Mutating an antibody Fv against a Marinobacter DUF4268 domain-containing protein

Target sequence: MNYRFFVNQSNYPVCVVDDAKAFGHFLSFEFVPRRLEELESAIKRTQVGLKEELEVERTDAVLTFRPDKMVELDFFEGDNEGGSEITSLADFRSLFNDWVNFLEHEWRRNPSGTVS

Starting Fv: VH: DVQLQESGPSLVKPSQTLSLTCSVTGDSISKRSWSWIRKFPGNRLEYMGYVNHKGDTFYNPSLKSRISITRDTSKNQYYLDLNSVTTEDTATYYCANRALSYWGQGTLVTVSA VL: DIVLTQSPATLSVTPGNSVSLSCRASQSVYNGFHWYQQKSHESPRLLIKYVSISVSGIPSRFSGSGSGTDFTLSINSVETEDFGMYFCQQNYDKLATFGGGTKLEIK

Folding the sequences together gives this model.
Amino acid sequence: MNYRFFVNQSNYPVCVVDDAKAFGHFLSFEFVPRRLEELESAIKRTQVGLKEELEVERTDAVLTFRPDKMVELDFFEGDNEGGSEITSLADFRSLFNDWVNFLEHEWRRNPSGTVS
Amino acid sequence: DVQLQESGPSLVKPSQTLSLTCSVTGDSISKRSWSWIRKFPGNRLEYMGYVNHKGDTFYNPSLKSRISITRDTSKNQYYLDLNSVTTEDTATYYCANRALSYWGQGTLVTVSA
Amino acid sequence: DIVLTQSPATLSVTPGNSVSLSCRASQSVYNGFHWYQQKSHESPRLLIKYVSISVSGIPSRFSGSGSGTDFTLSINSVETEDFGMYFCQQNYDKLATFGGGTKLEIK
């Protein structure tokens, strides 16, 4: 999974995933603390073992964590036809952890910068 | 191309139940979340609640004891029931998707004796 | 409840001039913030989603900016078709709330 993060000119964080563009688009809106906590919890519960699917609902999307340790994204407005992307829990967890680290160190306040 | 259409009575008596239907075309209601919103005289908008893709409901606390949102996926319709109405419930009622990017045309419901 | 306060309540403008409409939230809504237009006898129309993202088909003279609690809708070179009501809306919470509206009217 190839991805990169940056802060755009409007001071919002951006995630781009080269081979899973919907996941990148989805994660770019995931910087609200309570939403990040919900995703972290879903990842941890899936690692432990799920008996049934676990859904994380958003306004425009549903992220489904499966007992087979796959993570499926269904989004409603991304391409007018509806669509889904799927990745492994391991890949999603790595992406998510790196995103959270970026948010903490590159987007939120640091000694050399300001958030505007 | 998603389209929403409200239908129901335009006049309801106080203490009765206001019941509205939203008919959805161009998308399956079983795959998305759907909302009811109302606009009072004086241009105040109030979000009433939504039903999600699993049929779970989420209501504005100010309406929680009086509101019910249900759906019939076989008819591709969802419904608003508002119990024990008063004249203060007179408003234009809209159905919309949860993202509020697609709206019905609105239906004026007057609550009057 | 997250309260959205719009100002001014009424904004009078001569077509061709530019205006800015303000909306302030009682707490941070992050980027869960949107702008709507409603003309007489029409349904609300989404103009700007997530603070600054223009909806397809919206004229480029509409733009949004702001962060956290303080948001602005800018209309460059107002046209006669732009007169009407403008509402801000947040979806940071599970249940949306709306601002009280700004009426844009001809001067």

The site has an acidic side and a greasy side. The heavy chain faces target Glu55 and Glu57 on a strand, along with Val62 and the loop residues Thr59 and Phe76. The light chain covers target Tyr12, Phe29 and the stretch from Phe31 to Arg34. Residues labelled heavy or light belong to the antibody, and each chain is numbered sequentially. All structures and effects here come from computer prediction, with nothing measured.

The first round introduces light Tyr30Phe/Lys94Glu, which is predicted to lower binding sharply. In CDR-L1, Tyr30 lies against target Phe31, Val32 and Pro33. Phe keeps the first two but trades Pro33 for Val115, and light Tyr92 lets go of target Arg34. Position 94 has no lasting contact either way. The missing hydroxyl is a suspect, but this pair can't separate it from the charge reversal.

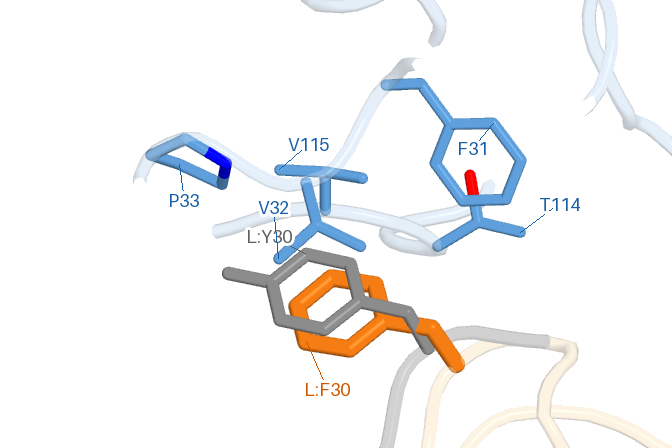
Light Tyr30Phe near target Phe31, Val32 and Pro33, with the old side chain gray, the new one orange and target residues blue. Each close-up shows one of several predicted models, with close polar atoms joined by dashes; the discussion ignores those that don't recur across predictions.

Following heavy Ser30Arg, predicted binding is essentially unaltered. Neither side chain at this CDR-H1 position holds a contact with the target, so the added charge seems to find no partner. We keep the starting design.

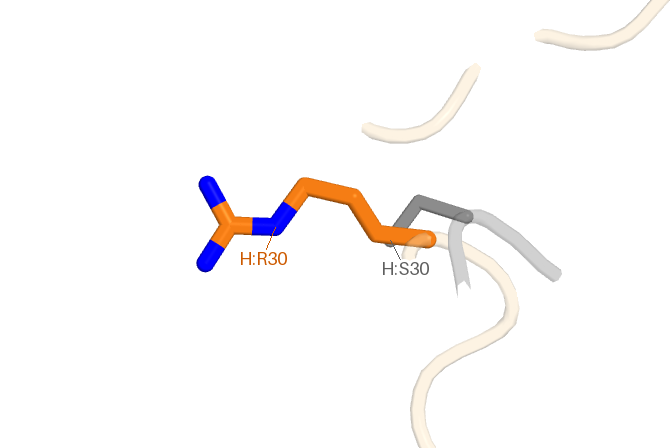
Heavy Ser30Arg, with no target residue close enough to draw.

Engineered into the starting design, heavy Ile29Ser tightens modelled binding. Ile29 makes no steady contact, whereas Ser29 rests against target Phe76 in a shifted pose. Nearby, heavy Lys31 gains salt bridges to target Glu55 and Asp74, while heavy Ser33 loses its hydrogen bond to Glu57 and heavy His53 its packing on Glu55. Position 29 often points into an antibody's core, so a smaller residue may let CDR-H1 settle differently. This becomes the best design so far.

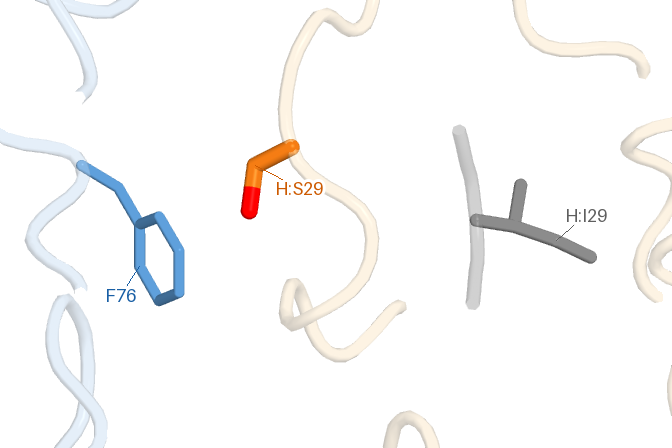
Heavy Ile29Ser beside target Phe76, with the old binder laid onto the new pose.

Next, light Val51Lys/Ser52Arg is compared with the best design so far, and its predicted binding comes out worse. In CDR-L2, Lys51 keeps valine's contact with target Tyr12 and adds a hydrogen bond, while Arg52, like serine, only grazes the target. Heavy Val2 and Gly26 reach target Asn80, but light Asn31 leaves Tyr12 and light Lys49 loses a salt bridge to target Glu77. The losses may outweigh the gains, though neither mutation can be blamed individually.

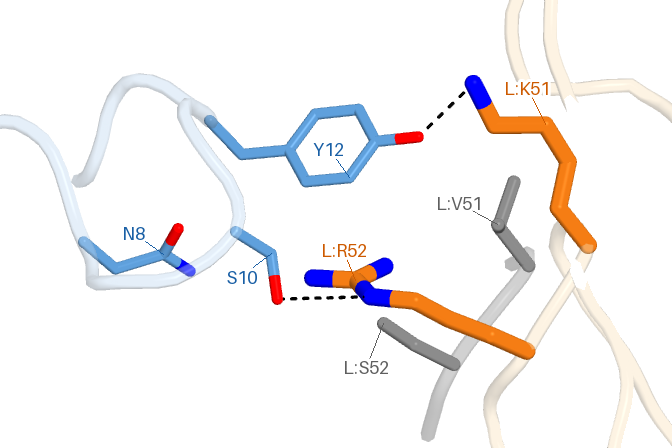
Light Val51Lys/Ser52Arg near target Asn8, Ser10 and Tyr12.

Judged against the best design so far, light Tyr50Lys confers no real change in predicted binding. Both residues at this CDR-L2 position lean on target Phe29. Lysine's long hydrocarbon stem can plausibly stand in for the ring, and its charged tip should be comfortable near target Asp60, although no salt bridge appears. Tyr50 stays.

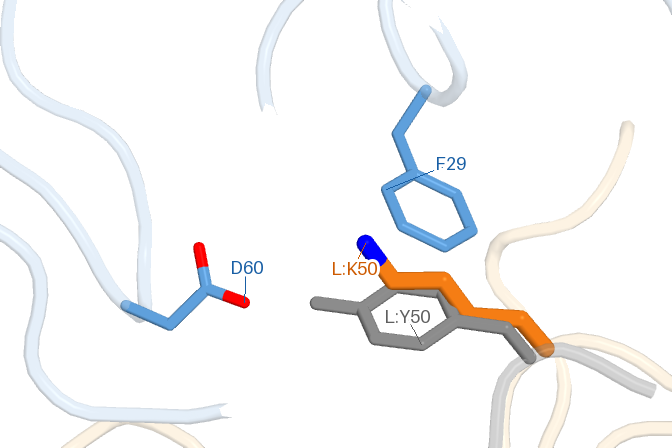
Light Tyr50Lys with target Phe29 and Asp60.

For light Tyr50Val, we'd expect weaker binding than the best design so far offers. Valine still touches target Phe29, so the contacts alone don't explain the drop. It may lack the reach or the polar tip that tyrosine and lysine share.

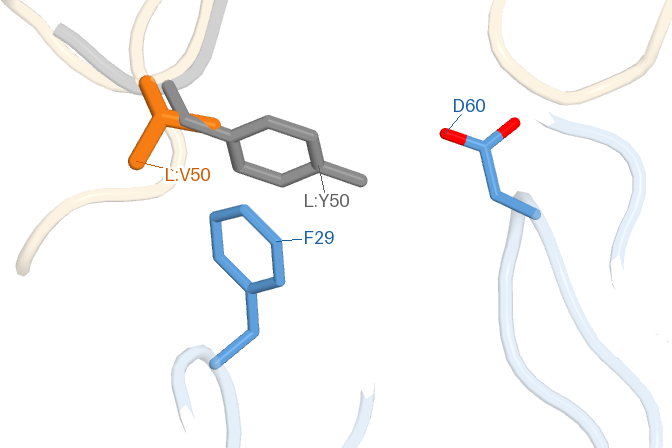
Light Tyr50Val with target Phe29 and Asp60.

Introducing light Ser28Gln should leave predicted binding intact. Serine at this CDR-L1 position has no stable contact, and the longer glutamine merely brushes Ser116 at the end of the target chain. That is apparently too little to matter, and Ser28 stays.

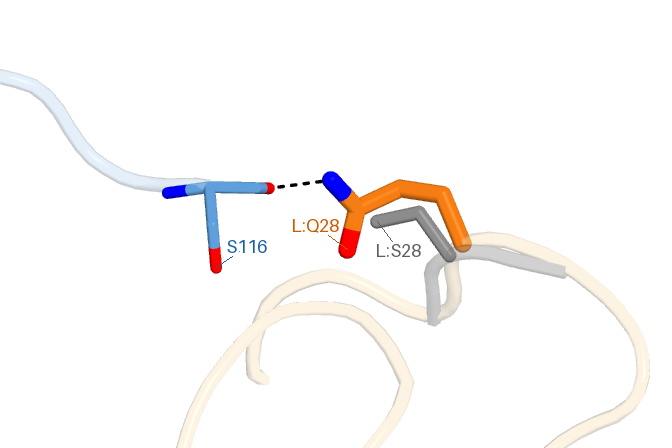
Light Ser28Gln near target Ser116.

After light Tyr92Phe/Asp93Asn, computed binding is about the same. In CDR-L3, Tyr92 touches target Val32 and Arg34 and hydrogen bonds to Arg34 through both side chain and backbone. Phe92 retains only Val32, and position 93 loses its faint contact with Arg34. Heavy Tyr102 picks up target Gly78, while heavy Lys54 stops packing on Glu55. The Arg34 contacts therefore look dispensable, but the pair brings no gain and is dropped.

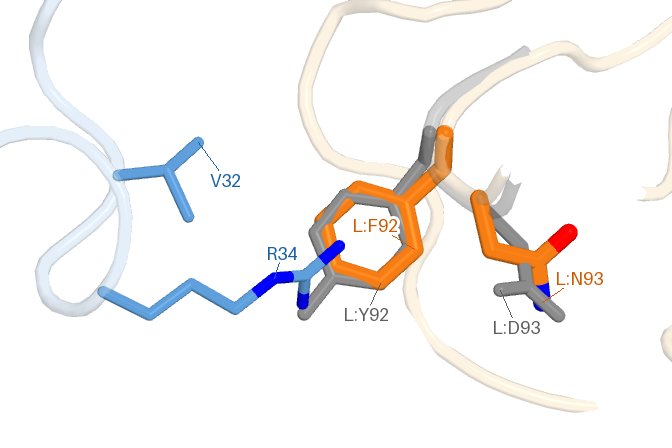
Light Tyr92Phe/Asp93Asn with target Val32 and Arg34.

Built into the best design so far, heavy Ser29Leu greatly loosens modelled binding. Leucine gives up the contact with target Phe76, and heavy Lys31 loses its salt bridges to Glu55 and Asp74. That undoes the gains seen with serine. Since isoleucine and leucine behave alike, hydrophobic bulk here probably keeps the loop from presenting Lys31 to those acids.

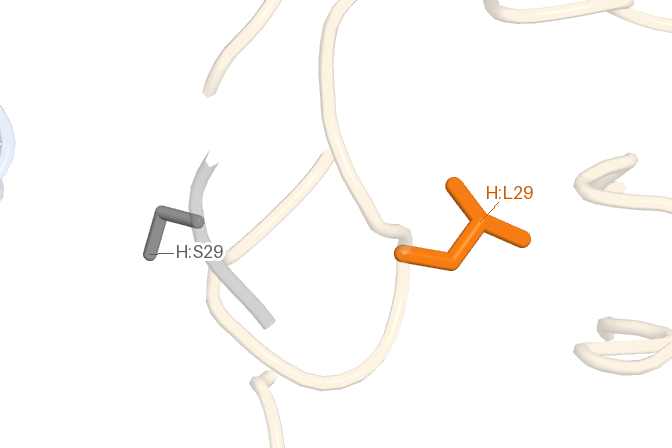
Heavy Ser29Leu, with the old binder laid onto the new pose and no target residue close enough to draw.

When heavy Asn52Ser is set against the best design so far, its predicted binding is judged far worse. Asn52 in CDR-H2 sits against target Glu57 and hydrogen bonds to it, but the shorter serine hardly reaches. Heavy Lys31 also loses its salt bridge to Glu55 and heavy His53 leaves Val62, which a new hydrogen bond from heavy Tyr102 to the Gly78 backbone doesn't offset. The amide seems to anchor its neighbours on the acidic strand.

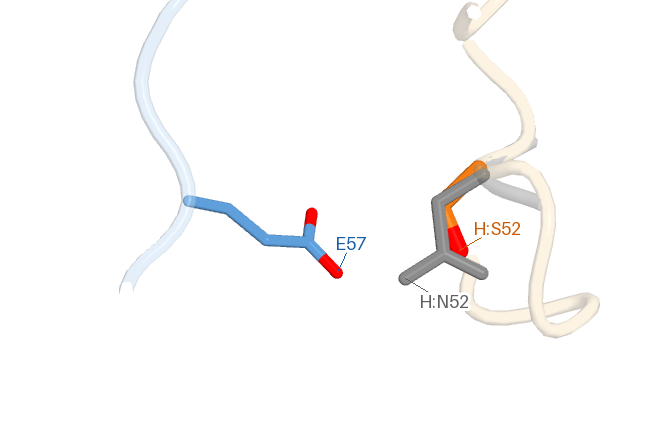
Heavy Asn52Ser with target Glu57.

Relative to the best design so far, heavy Ser28Tyr makes no appreciable difference to predicted binding. Neither residue engages the target from this spot in CDR-H1, and heavy Lys54 loses some packing on Glu55 at no evident cost. The ring has nothing to cover, so serine stays.

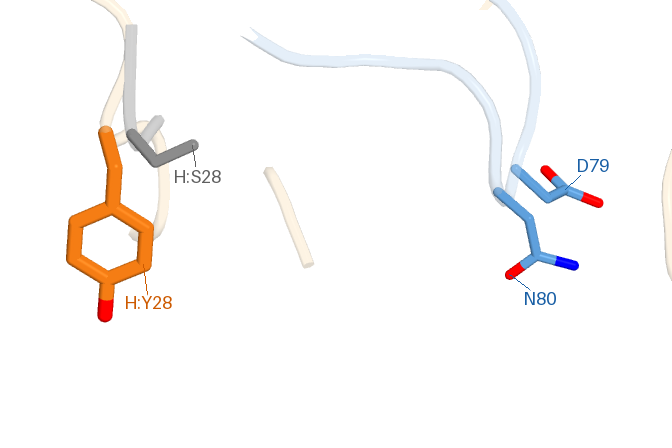
Heavy Ser28Tyr near target Asp79 and Asn80.

With heavy Ala99Val, we'd expect binding to be weaker than in the best design so far. Alanine in CDR-H3 just skims target Thr59 and Asp60, while valine presses on both and the pose shifts. Heavy Ser33 and Ser101 gain hydrogen bonds, but heavy Ser29 leaves Phe76, heavy Lys31 loses its bridge to Asp74, and heavy Asp1 approaches the like charge of target Glu81. The extra bulk probably acts as a wedge.

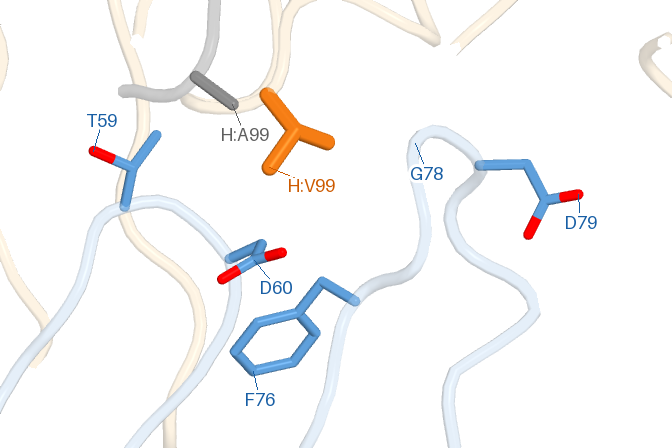
Heavy Ala99Val among target Thr59, Asp60, Phe76, Gly78 and Asp79.

Introducing light Tyr50Phe is predicted to lower binding. The ring keeps target Phe29 and adds Arg58 and Thr59, but the pose moves. Heavy Ser29 comes off Phe76, and heavy Lys31 swaps its bridges to Glu55 and Asp74 for one to Glu53. With lysine tolerated and both valine and phenylalanine falling behind, position 50 seems to want a polar tip on a long side chain, perhaps because target Asp60 is close.

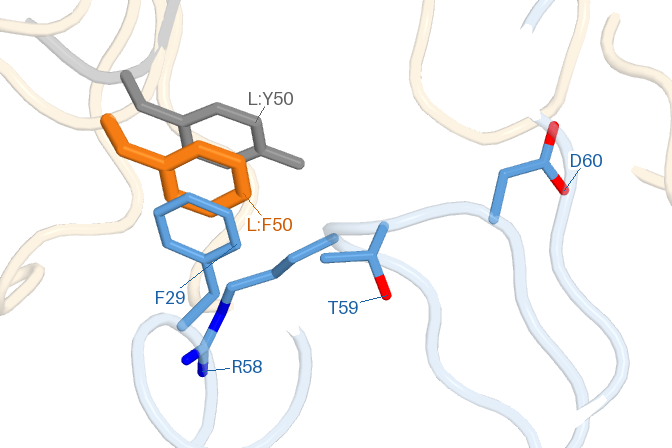
Light Tyr50Phe with target Phe29, Arg58, Thr59 and Asp60.

Following light Ser54Leu, modelled binding is effectively unchanged. This CDR-L2 position stays clear of the target with either residue, so the added hydrophobic surface presumably goes unused. The mutation isn't kept.

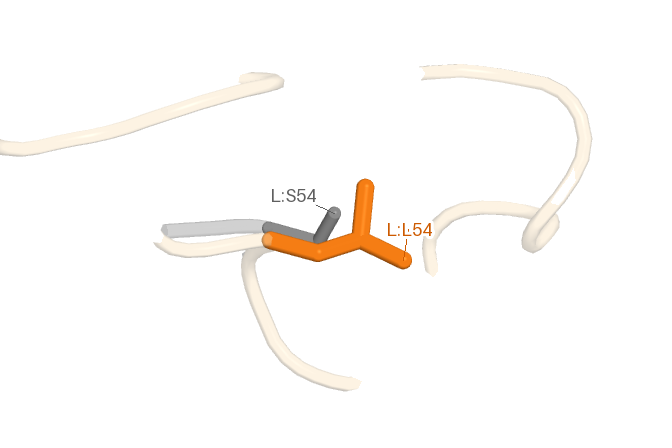
Light Ser54Leu, with no target residue close enough to draw.

Added to the best design so far, light Asn31Met/Tyr92Met tightens predicted binding. Asn31 in CDR-L1 touches target Tyr12 and Phe31, and methionine extends that to Phe29. A flexible, nonpolar side chain is a natural fit among aromatic rings. Met92 gives up tyrosine's contacts with Val32 and Arg34 and makes a backbone hydrogen bond to Arg35 instead. Neither is tried alone, so the credit goes to the pair, which joins heavy Ser29 in the best design so far.

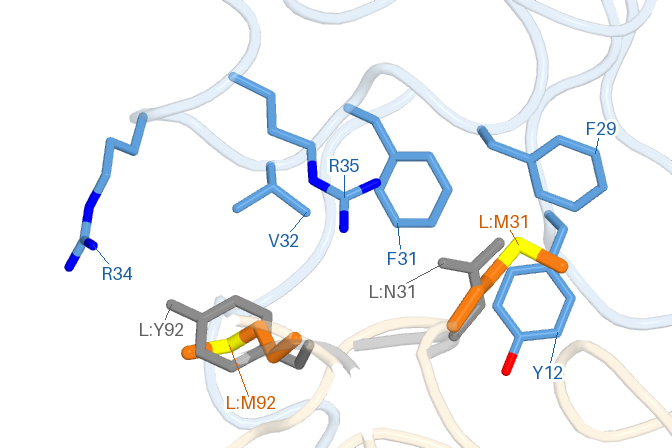
Light Asn31Met/Tyr92Met with target Tyr12, Phe29, Phe31, Val32, Arg34 and Arg35.

Light Tyr30Phe, now on its own, is assessed against this updated design, and its predicted binding is much worse. The ring keeps target Val32 but leaves Phe31 and Pro33 for Tyr12, Pro13 and Trp107, with a backbone hydrogen bond to Tyr12. As the pose shifts, heavy Ser29 and Lys31 come off Phe76 and Lys31 loses its bridge to Glu55. Removing the hydroxyl is thus enough for a large drop. It may help fix the ring's position, though it shows no hydrogen bond to the target.

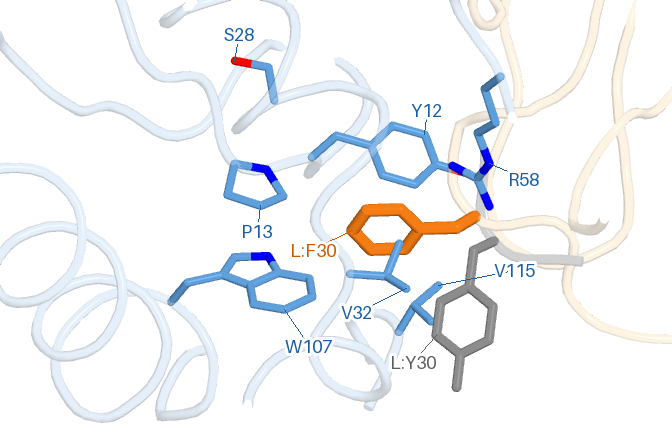
Light Tyr30Phe near target Tyr12, Pro13, Val32 and Trp107.

Judged against the best design so far, heavy Arg98Asn with light Tyr30Trp confers greatly diminished predicted binding. In CDR-H3, position 98 moves its contact from target Thr59 to Asp60. Trp30 keeps Val32 and Pro33 but leaves Phe31, spreading over Tyr12, Pro13, Trp107 and Val115. The pose shifts, and the same CDR-H1 contacts with Phe76 and Glu55 disappear. The resemblance to Tyr30Phe points toward position 30, but Arg98Asn could contribute too.

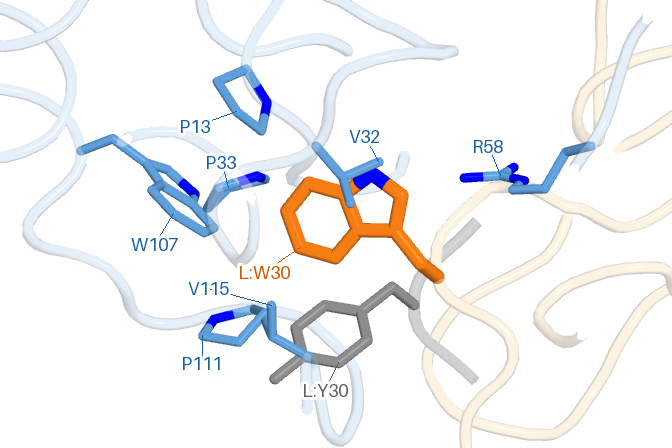
Light Tyr30Trp near target Pro13, Val32, Pro33, Trp107 and Val115.

The best design overall carries heavy Ile29Ser and light Asn31Met/Tyr92Met. It is predicted to bind far better than the starting Fv, and its interface is modelled with confidence.

Final Fv: VH: DVQLQESGPSLVKPSQTLSLTCSVTGDSSSKRSWSWIRKFPGNRLEYMGYVNHKGDTFYNPSLKSRISITRDTSKNQYYLDLNSVTTEDTATYYCANRALSYWGQGTLVTVSA VL: DIVLTQSPATLSVTPGNSVSLSCRASQSVYMGFHWYQQKSHESPRLLIKYVSISVSGIPSRFSGSGSGTDFTLSINSVETEDFGMYFCQQNMDKLATFGGGTKLEIK

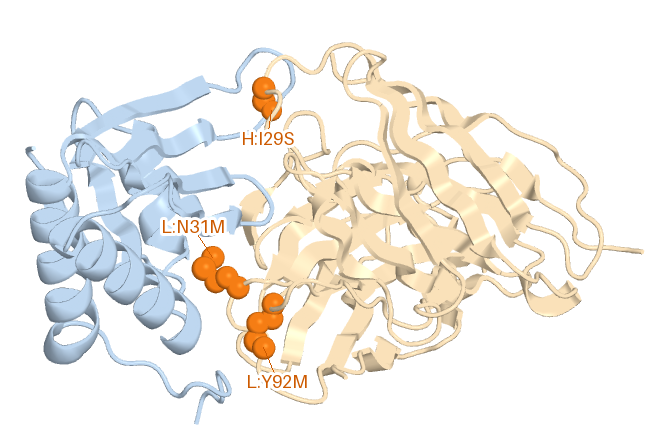
The final complex, with the target pale blue, the binder pale orange and side chains that differ from the start as orange spheres.

On the acidic side of this target, the predictions favor positive charges and hydrogen bond donors with enough reach. Heavy Lys31 bridges target Glu55 and Asp74, heavy His53 and Lys54 also engage Glu55, and heavy Asn52 and Ser33 hydrogen bond to Glu57, the Ser33 bond being present again in the final model. Heavy Ser29, Lys31 and Arg32 gather around target Phe76. Small side chains do best at heavy 29 and 99, as does asparagine over serine at 52.

On the greasy side, they favor tyrosine at light 30 against target Phe31, Val32 and Pro33, and methionine at light 31 among the aromatic rings, paired with methionine at 92. Light 50 prefers a long side chain with a polar end, and in the final model its tyrosine both covers Phe29 and hydrogen bonds to Asp60.

The things to avoid are stripping the hydroxyl from light Tyr30 or Tyr50 and adding bulk that pulls CDR-H1 away from Phe76 and the acids, even when the new residue touches more of the target. The mutations tried at heavy 28 and 30 and light 28 and 54, on or beyond the rim, offer no predicted gain.